A histidine stands among the leucines, asparagines and acidic residues of a mostly helical patch on a GNAT superfamily N-acetyltransferase from Paenibacillus. This patch is the site for a 93-residue minibinder. All structures and binding changes described here are computational predictions, not experimental observations.

Target sequence: MTVIIRTTQPEDLIPLTALMHEYVVGFYNNLWPGDEAIHLLINNLLNHQIGVQFVAEQDNQLIGFSTLYFTYSTMKAERVAIMNDLFVVEAFRDSEVETKLFEQCQQYTREYGCPYMSWITAETNVRAQQLFERLGATRGAWVNYSIT

Starting binder sequence: DEKDEVKKKIKELIDLAEKGNIEEFAKAFYEFMKKHGNEFIKMLYKLKKEFGLDEDEIYKFFYVVSNRKDKDNREYYLKILKKLFENFDKLSQ

Backbone model:
């Protein structure tokens, strides 16, 4: 069974929306932003200007995705990538698919000329933390804040 | 301006679909979505809201575009593109 990791295409709009619904609502139990908003977000990422999405495909079915957003580091005066999403469907979570999506994000970040890729994960998500440490990630020392 | 360009591109897609140029349509649609897809998606949702299409018809549009070897599928997406073109001014505001 061959898994293909690739960037998104316009034809992915509907199946990727379903996968993102599983991620946002099913996995995180968050409110759904609405199909139109998600369709616009996916389409905004097709030209690779503000970010890029990757999908994992097996037997013409999407089984995972990841999202990079691009921003700047003032300290480096360079573009950097944020890995905002990394998700595989439950049936493939203990498989190599998650690692392949991560490595594709890492490779793209290097090829785009970014000095690093950064991301956050929940303090309670020990499985993800262990995965990232096995992949060589360095745990940051900064505290993340937000305000509404 | 961008609205004039979007209208021209929709007409080009209609012309390709009418001639049965399956591979050229696919290429043109992909490039169109990369450059103008947000405007197009907004127009589709406006068509839904103002002309009584349901959510399944938006999903059907993208399904039939992806499965364009089927003649009935090509007739369907051609119909939708023509509706967008005929109502362009209302849908693109």
């Amino acid at each position: 069974m061959t898994v293909i990791i690739r960037t998104t295409q316009p034809e992915d709009l509907i199946p990727l929306t379903a996968l993102m619904h599983e991620y946002v609502v099913g996995f995180y139990n968050n409110l759904w932003p609405g199909d139109e908003a998600i369709h616009l977000l996916i389409n905004n990422l097709l030209n690779h200007q503000i970010g890029v999405q990757f999908v994992a495909e097996q037997d013409n079915q999407l089984i995972g995705f990841s999202t990079l957003y691009f921003t700047y580091s003032t300290m480096k005066a360079e573009r950097v990538a944020i890995m905002n999403d990394l998700f595989v469907v439950e049936a493939f979570r203990d498989s190599e698919v998650e690692t392949k999506l991560f490595e594709q994000c890492q490779q793209y970040t290097r090829e785009y000329g970014c000095p690093y890729m950064s991301w956050i994960t929940a303090e309670t998500n020990v499985r993800a933390q262990q995965l990232f440490e096995r992949l060589g990630a360095t745990r940051g020392a900064w505290v993340n804040y937000s305000i509404t | 301006d961008e609205k004039d360009e979007v209208k021209k591109k929709i007409k080009e897609l209609i012309d390709l679909a009418e001639k049965g140029n399956i591979e050229e349509f696919a290429k043109a649609f992909y490039e169109f979505m990369k450059k103008h897809g947000n405007e197009f998606i907004k127009m589709l949702y406006k068509l839904k809201k103002e002309f009584g299409l349901d959510e399944d018809e938006i999903y059907k549009f993208f399904y039939v575009v992806s499965n364009r070897k089927d003649k009935d599928n090509r007739e369907y997406y051609l119909k939708i593109l023509k509706k967008l073109f005929e109502n362009f001014d209302k849908l693109s505001q």

The histidine is target H39, flanked by D35, E36, L40, N43 and N44, a stretch that mainly faces the binder's second helix. That helix also reaches target P10, while the third helix meets target L13 and I14. Each candidate is made from, and compared with, the best design so far, called the parent.

The first candidate, M33H/G37S/N38A, ranks far lower than the starting design. In the parent, binder M33 rests against target P10, G37 grazes target N43, and N38 hydrogen-bonds to target N43 and N44. Alanine cannot make those side-chain bonds, and histidine is a more polar partner for proline. Either could matter, but the variant has no reliable placement on the target to examine.

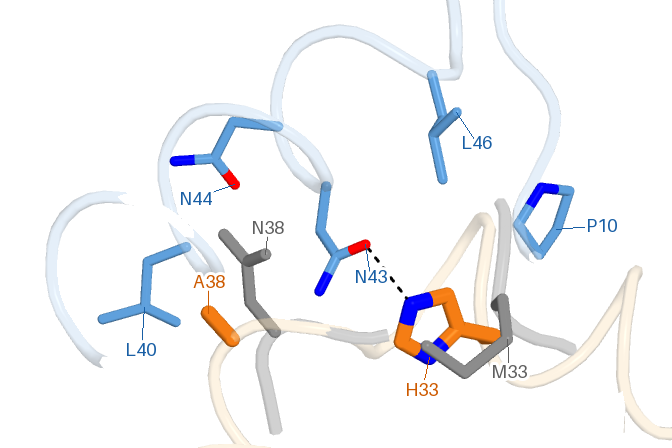
M33H and N38A near target P10, L40, N43 and N44, with old side chains in gray, new ones in orange and target residues in blue. Only one of the repeated predictions is pictured each time, with dashes for its possible hydrogen bonds; some don't hold up in repeat predictions, and the text doesn't count them.

K34L/Y45K also ranks far lower. Binder K34 only brushes target L46 and N47, whereas Y45 lies against target E36 and hydrogen-bonds to H39. Lysine might seem a good match for a glutamate, but it gives up the tyrosine's broad ring and hydroxyl. The model cannot dock this candidate with confidence.

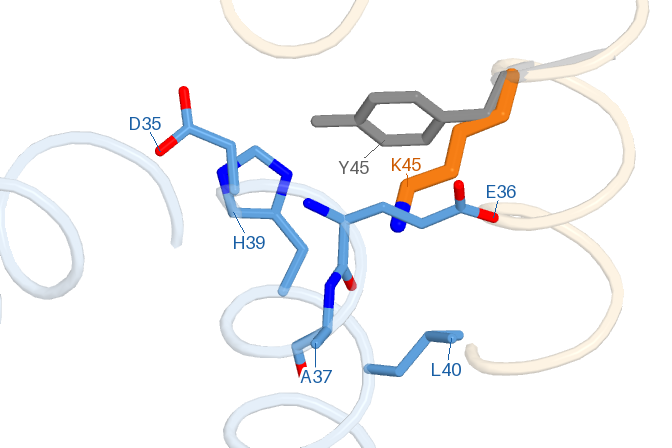
Y45K, laid onto the parent's pose, near target D35, E36, H39 and L40.

With K34Y/R68W, the design ranks lower. The new tyrosine settles against target P10 and L46, and binder Y30 gains contact with target E11. The tryptophan, however, loses the faint touch that R68 had with E11. Removing a positive charge near that glutamate may outweigh the added packing.

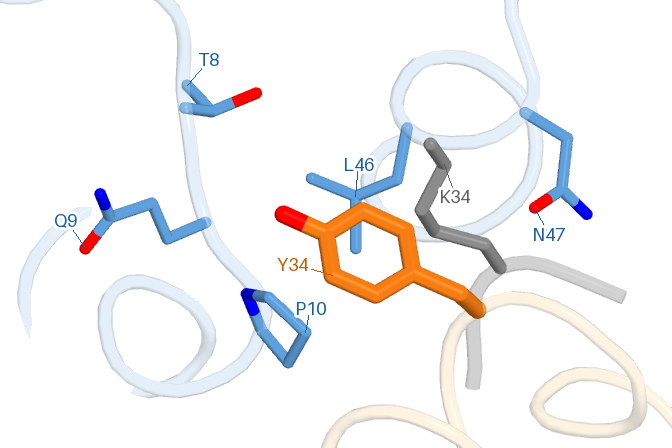
K34Y beside target Q9, P10, L46 and N47.

Y30E/F62L ranks far below the parent. Binder Y30 covers target P10, and F62 covers target L13 and I14. The variant, whose position is uncertain, removes both rings and puts a negative charge near target E11, where repulsion is plausible.

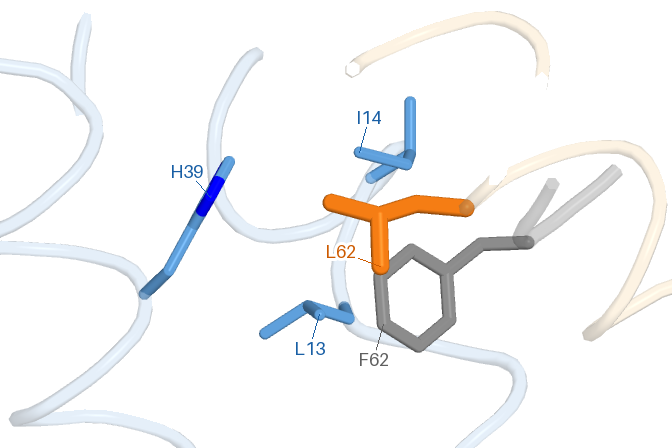
F62L beside target L13, I14 and H39.

Y30R/V64F ranks higher. Arginine keeps the tyrosine's contact with target P10, extends along E11 and forms a salt bridge with it. Its hydrocarbon stem suits the proline and its charged tip suits the glutamate. Binder position 64 has no lasting target contact before or after, so arginine is the likelier cause, though it is not tested alone. Both changes enter the new parent.

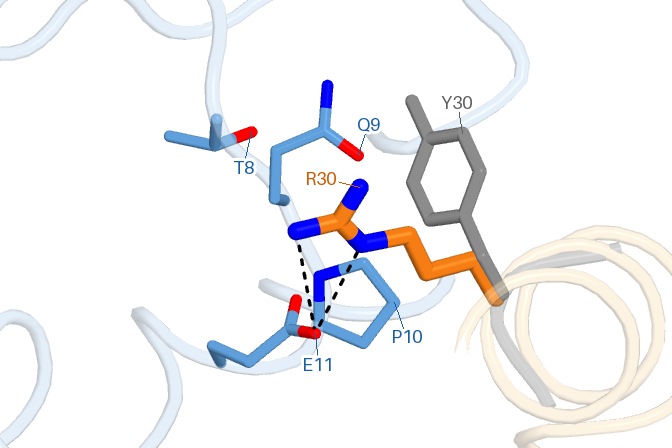
Y30R beside target Q9, P10 and E11.

The next candidate, R30S/I41L, ranks far lower. Serine only skims target Q9 and P10, and the salt bridge disappears. Leucine at binder position 41 meets the same target residues as isoleucine, H39, L40 and N43, which points to the lost arginine as the main cost.

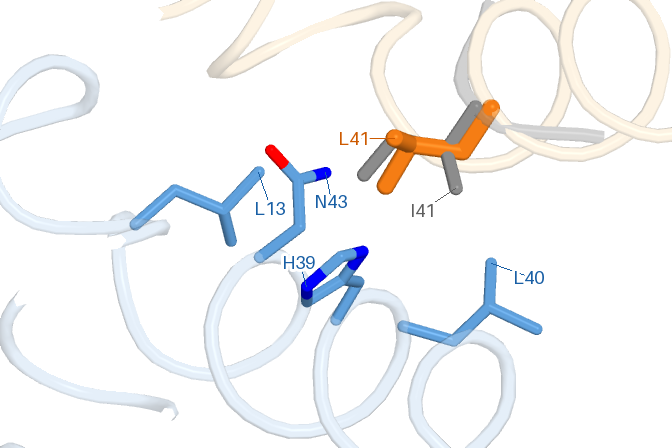
I41L against target H39, L40 and N43.

R30I/I41R likewise ranks far lower. Isoleucine cannot pair with the charge of target E11, and arginine brings a long, charged side chain to the spot where binder I41 fits against target H39, L40 and N43. No dependable complex emerges, so both explanations remain inferences.

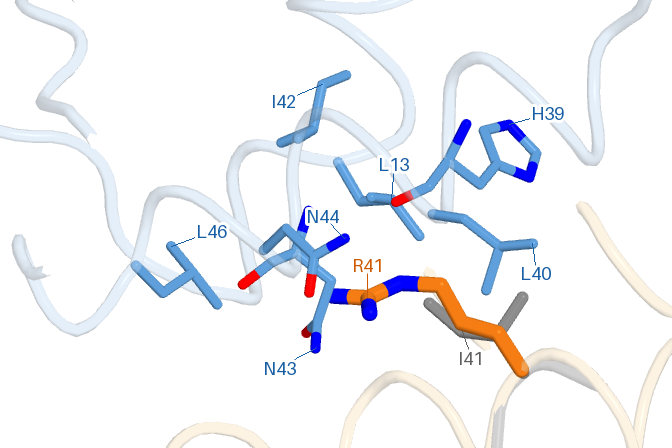
I41R, laid onto the parent's pose, near target H39, L40 and N43.

For G37N/Y45K/F62Y, the ranking is again far lower. The changes put a side chain where binder G37 passes target N43, remove the tyrosine that bonds to target H39, and add a hydroxyl to the ring touching target L13. Crowding or lost complementarity could follow, but the binding arrangement is too uncertain to tell.

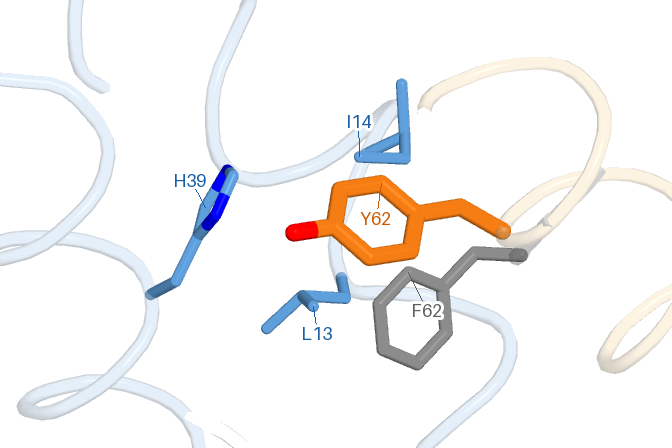
F62Y, laid onto the parent's pose, near target L13, I14 and H39.

Y59H/F62S ranks far lower as well. In the parent, binder Y59 touches target I14 and H39 and hydrogen-bonds to D35, while F62 leans on target L13. Smaller, more polar replacements probably cover this leucine and isoleucine poorly, and the model finds no convincing fit.

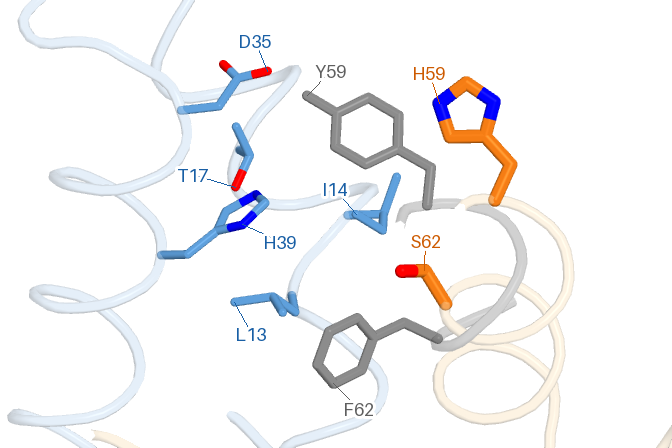
Y59H and F62S near target L13, I14, D35 and H39.

N38Q/Y59V ranks higher. Binder N38 hydrogen-bonds to target N43 and N44. Glutamine, one methylene longer, keeps a bond to N43, rests against N44 and reaches the backbone of target L40, while its own backbone also bonds to N43. Valine retains target I14 but gives up the tyrosine's contacts with H39 and D35, which are evidently dispensable here. The longer amide may account for the gain, although the pair is not separated. Both changes are carried forward.

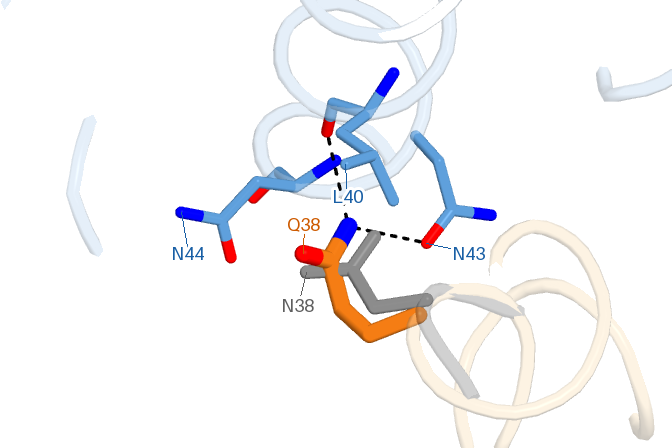
N38Q beside target L40, N43 and N44.

Y63D/K90E ranks lower. Neither binder position holds a steady target contact before or after, and binder Y45 even gains packing against target H39, so the contacts do not explain the result. Added negative charge may be unwelcome opposite an acidic site.

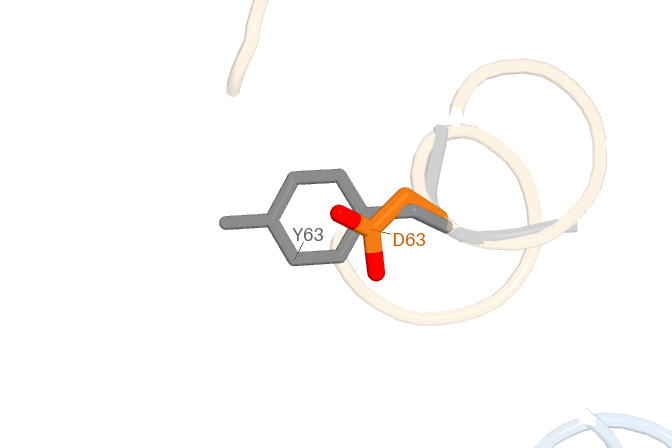
Y63D, with no target residue close enough to be drawn.

Combining R30I/Q38N/V59W gives a design that ranks far lower. Isoleucine still touches target P10 but loses E11. Asparagine restores the earlier bonds to target N43 and N44 at the expense of the bond to the L40 backbone. Tryptophan, for all its size, reaches only target I14, as valine does. The lost polar pairings are the likely cost.

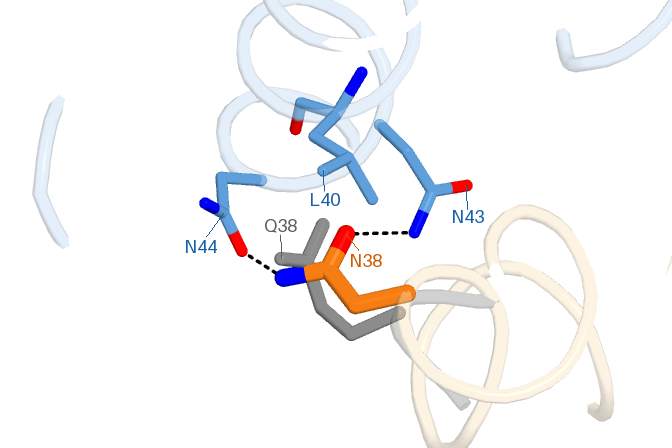
Q38N beside target L40, N43 and N44.

V59K/F62L ranks lower. Lysine keeps target I14 and adds a salt bridge to D35, while binder E55 comes against that same aspartate. Leucine still contacts target L13 and I14. The smaller side chain may cover them less well, or the neighboring acids may offset the new bridge. An extra salt bridge does not guarantee a better design.

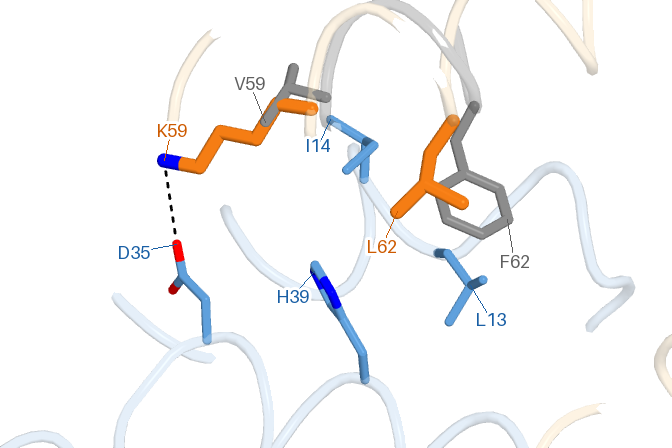
F62L and V59K near target L13, I14, D35 and H39.

Q38T/K42A/R68W ranks far lower. Threonine loses the glutamine's hydrogen bonds, and alanine scarcely reaches target L40, where the stem of binder K42 had rested. Tryptophan touches target E11 but cannot replace the salt bridge that R68 makes in this parent. A new contact between binder K34 and target L46 apparently does little to compensate.

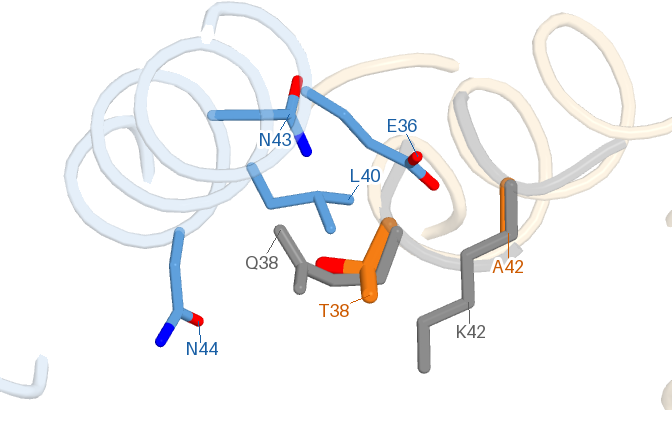
Q38T and K42A near target E36, L40, N43 and N44.

D15S/F32L/K34R ranks higher. Binder K34 only glances off target Q9, L46 and N47, whereas arginine lies against P10. Binder R68 also gains packing against target E11. Positions 15 and 32 of the binder stay out of regular contact, though they could act through charge or internal packing, so the credit cannot be divided. All three changes pass into the parent.

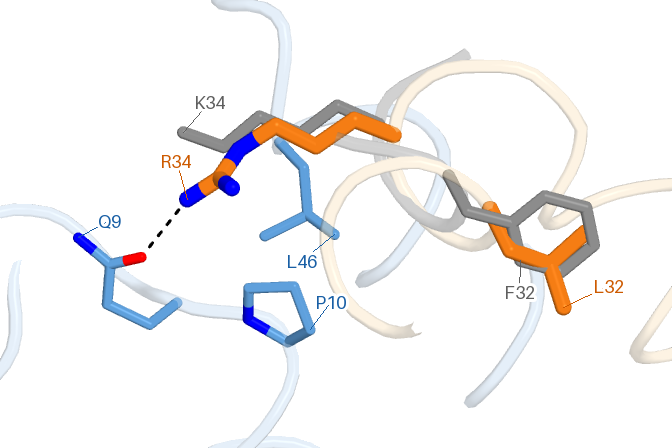
K34R and F32L, with target Q9, P10 and L46.

With Q38H/F62L, the design ranks lower. Histidine keeps contact with target L40 and the bond from its own backbone to target N43, but loses the glutamine's side-chain bonds to both. Leucine touches target L13, I14 and now H39, and binder E55 sits close to the like-charged target D35. The rigid histidine ring seems a poor substitute for a flexible amide, though the leucine may share the cost.

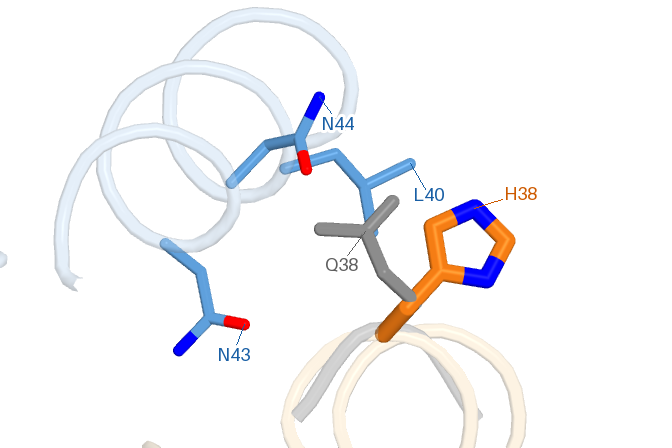
Q38H beside target L40, N43 and N44.

G37Y/S66N ranks far lower. Binder G37 lies just off target N43, and S66 sits against target E11. Enlarging both, especially glycine to tyrosine, may hold the helices away from the target, but no trustworthy docking is available to confirm this.

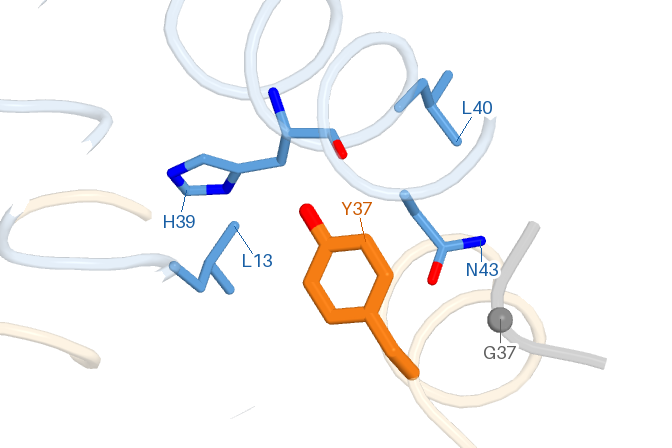
G37Y near target L13, H39, L40 and N43.

The best design overall carries D15S/Y30R/F32L/K34R/N38Q/Y59V/V64F. It ranks far higher than the start, and its interface is predicted with confidence.

Final binder sequence: DEKDEVKKKIKELISLAEKGNIEEFAKAFRELMRKHGQEFIKMLYKLKKEFGLDEDEIVKFFYFVSNRKDKDNREYYLKILKKLFENFDKLSQ

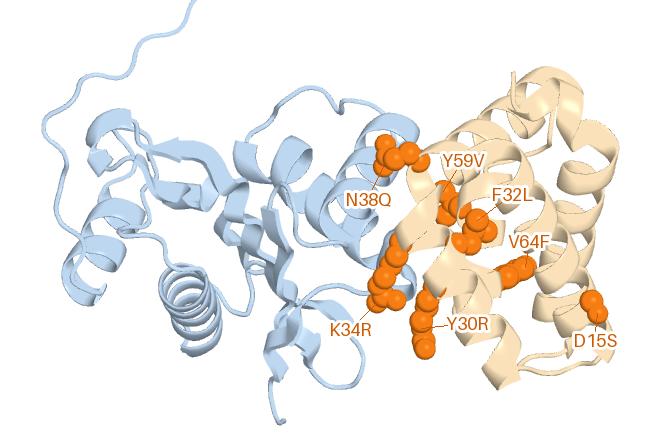
The final complex, with the target in pale blue, the binder in pale orange and side chains that differ from the start as orange spheres.

The predictions favor a binder that covers target P10 and answers the charge of target E11. Binder R30 does both, M33 and R34 add to the cover over the proline, and R68 supplies further charge pairing with the glutamate. Around target L40 and N43, they favor glutamine at binder position 38, whose amide reaches the target backbone, supported by I41 and the stem of K42. Binder Y45 offers a ring to target E36 and a hydrogen bond to H39. Target L13 and I14 are best served by nonpolar surface, with phenylalanine at binder position 62, valine sufficing at 59, and Y63 also touching I14 in the final model.

The predictions disfavor designs that remove the arginines near target E11, replace binder Q38, Y45 or F62, put a charge at position 41, add acidic residues, or enlarge G37 and S66. Because every candidate combines changes, these preferences are firmest where they recur, as at binder positions 30, 38 and 62.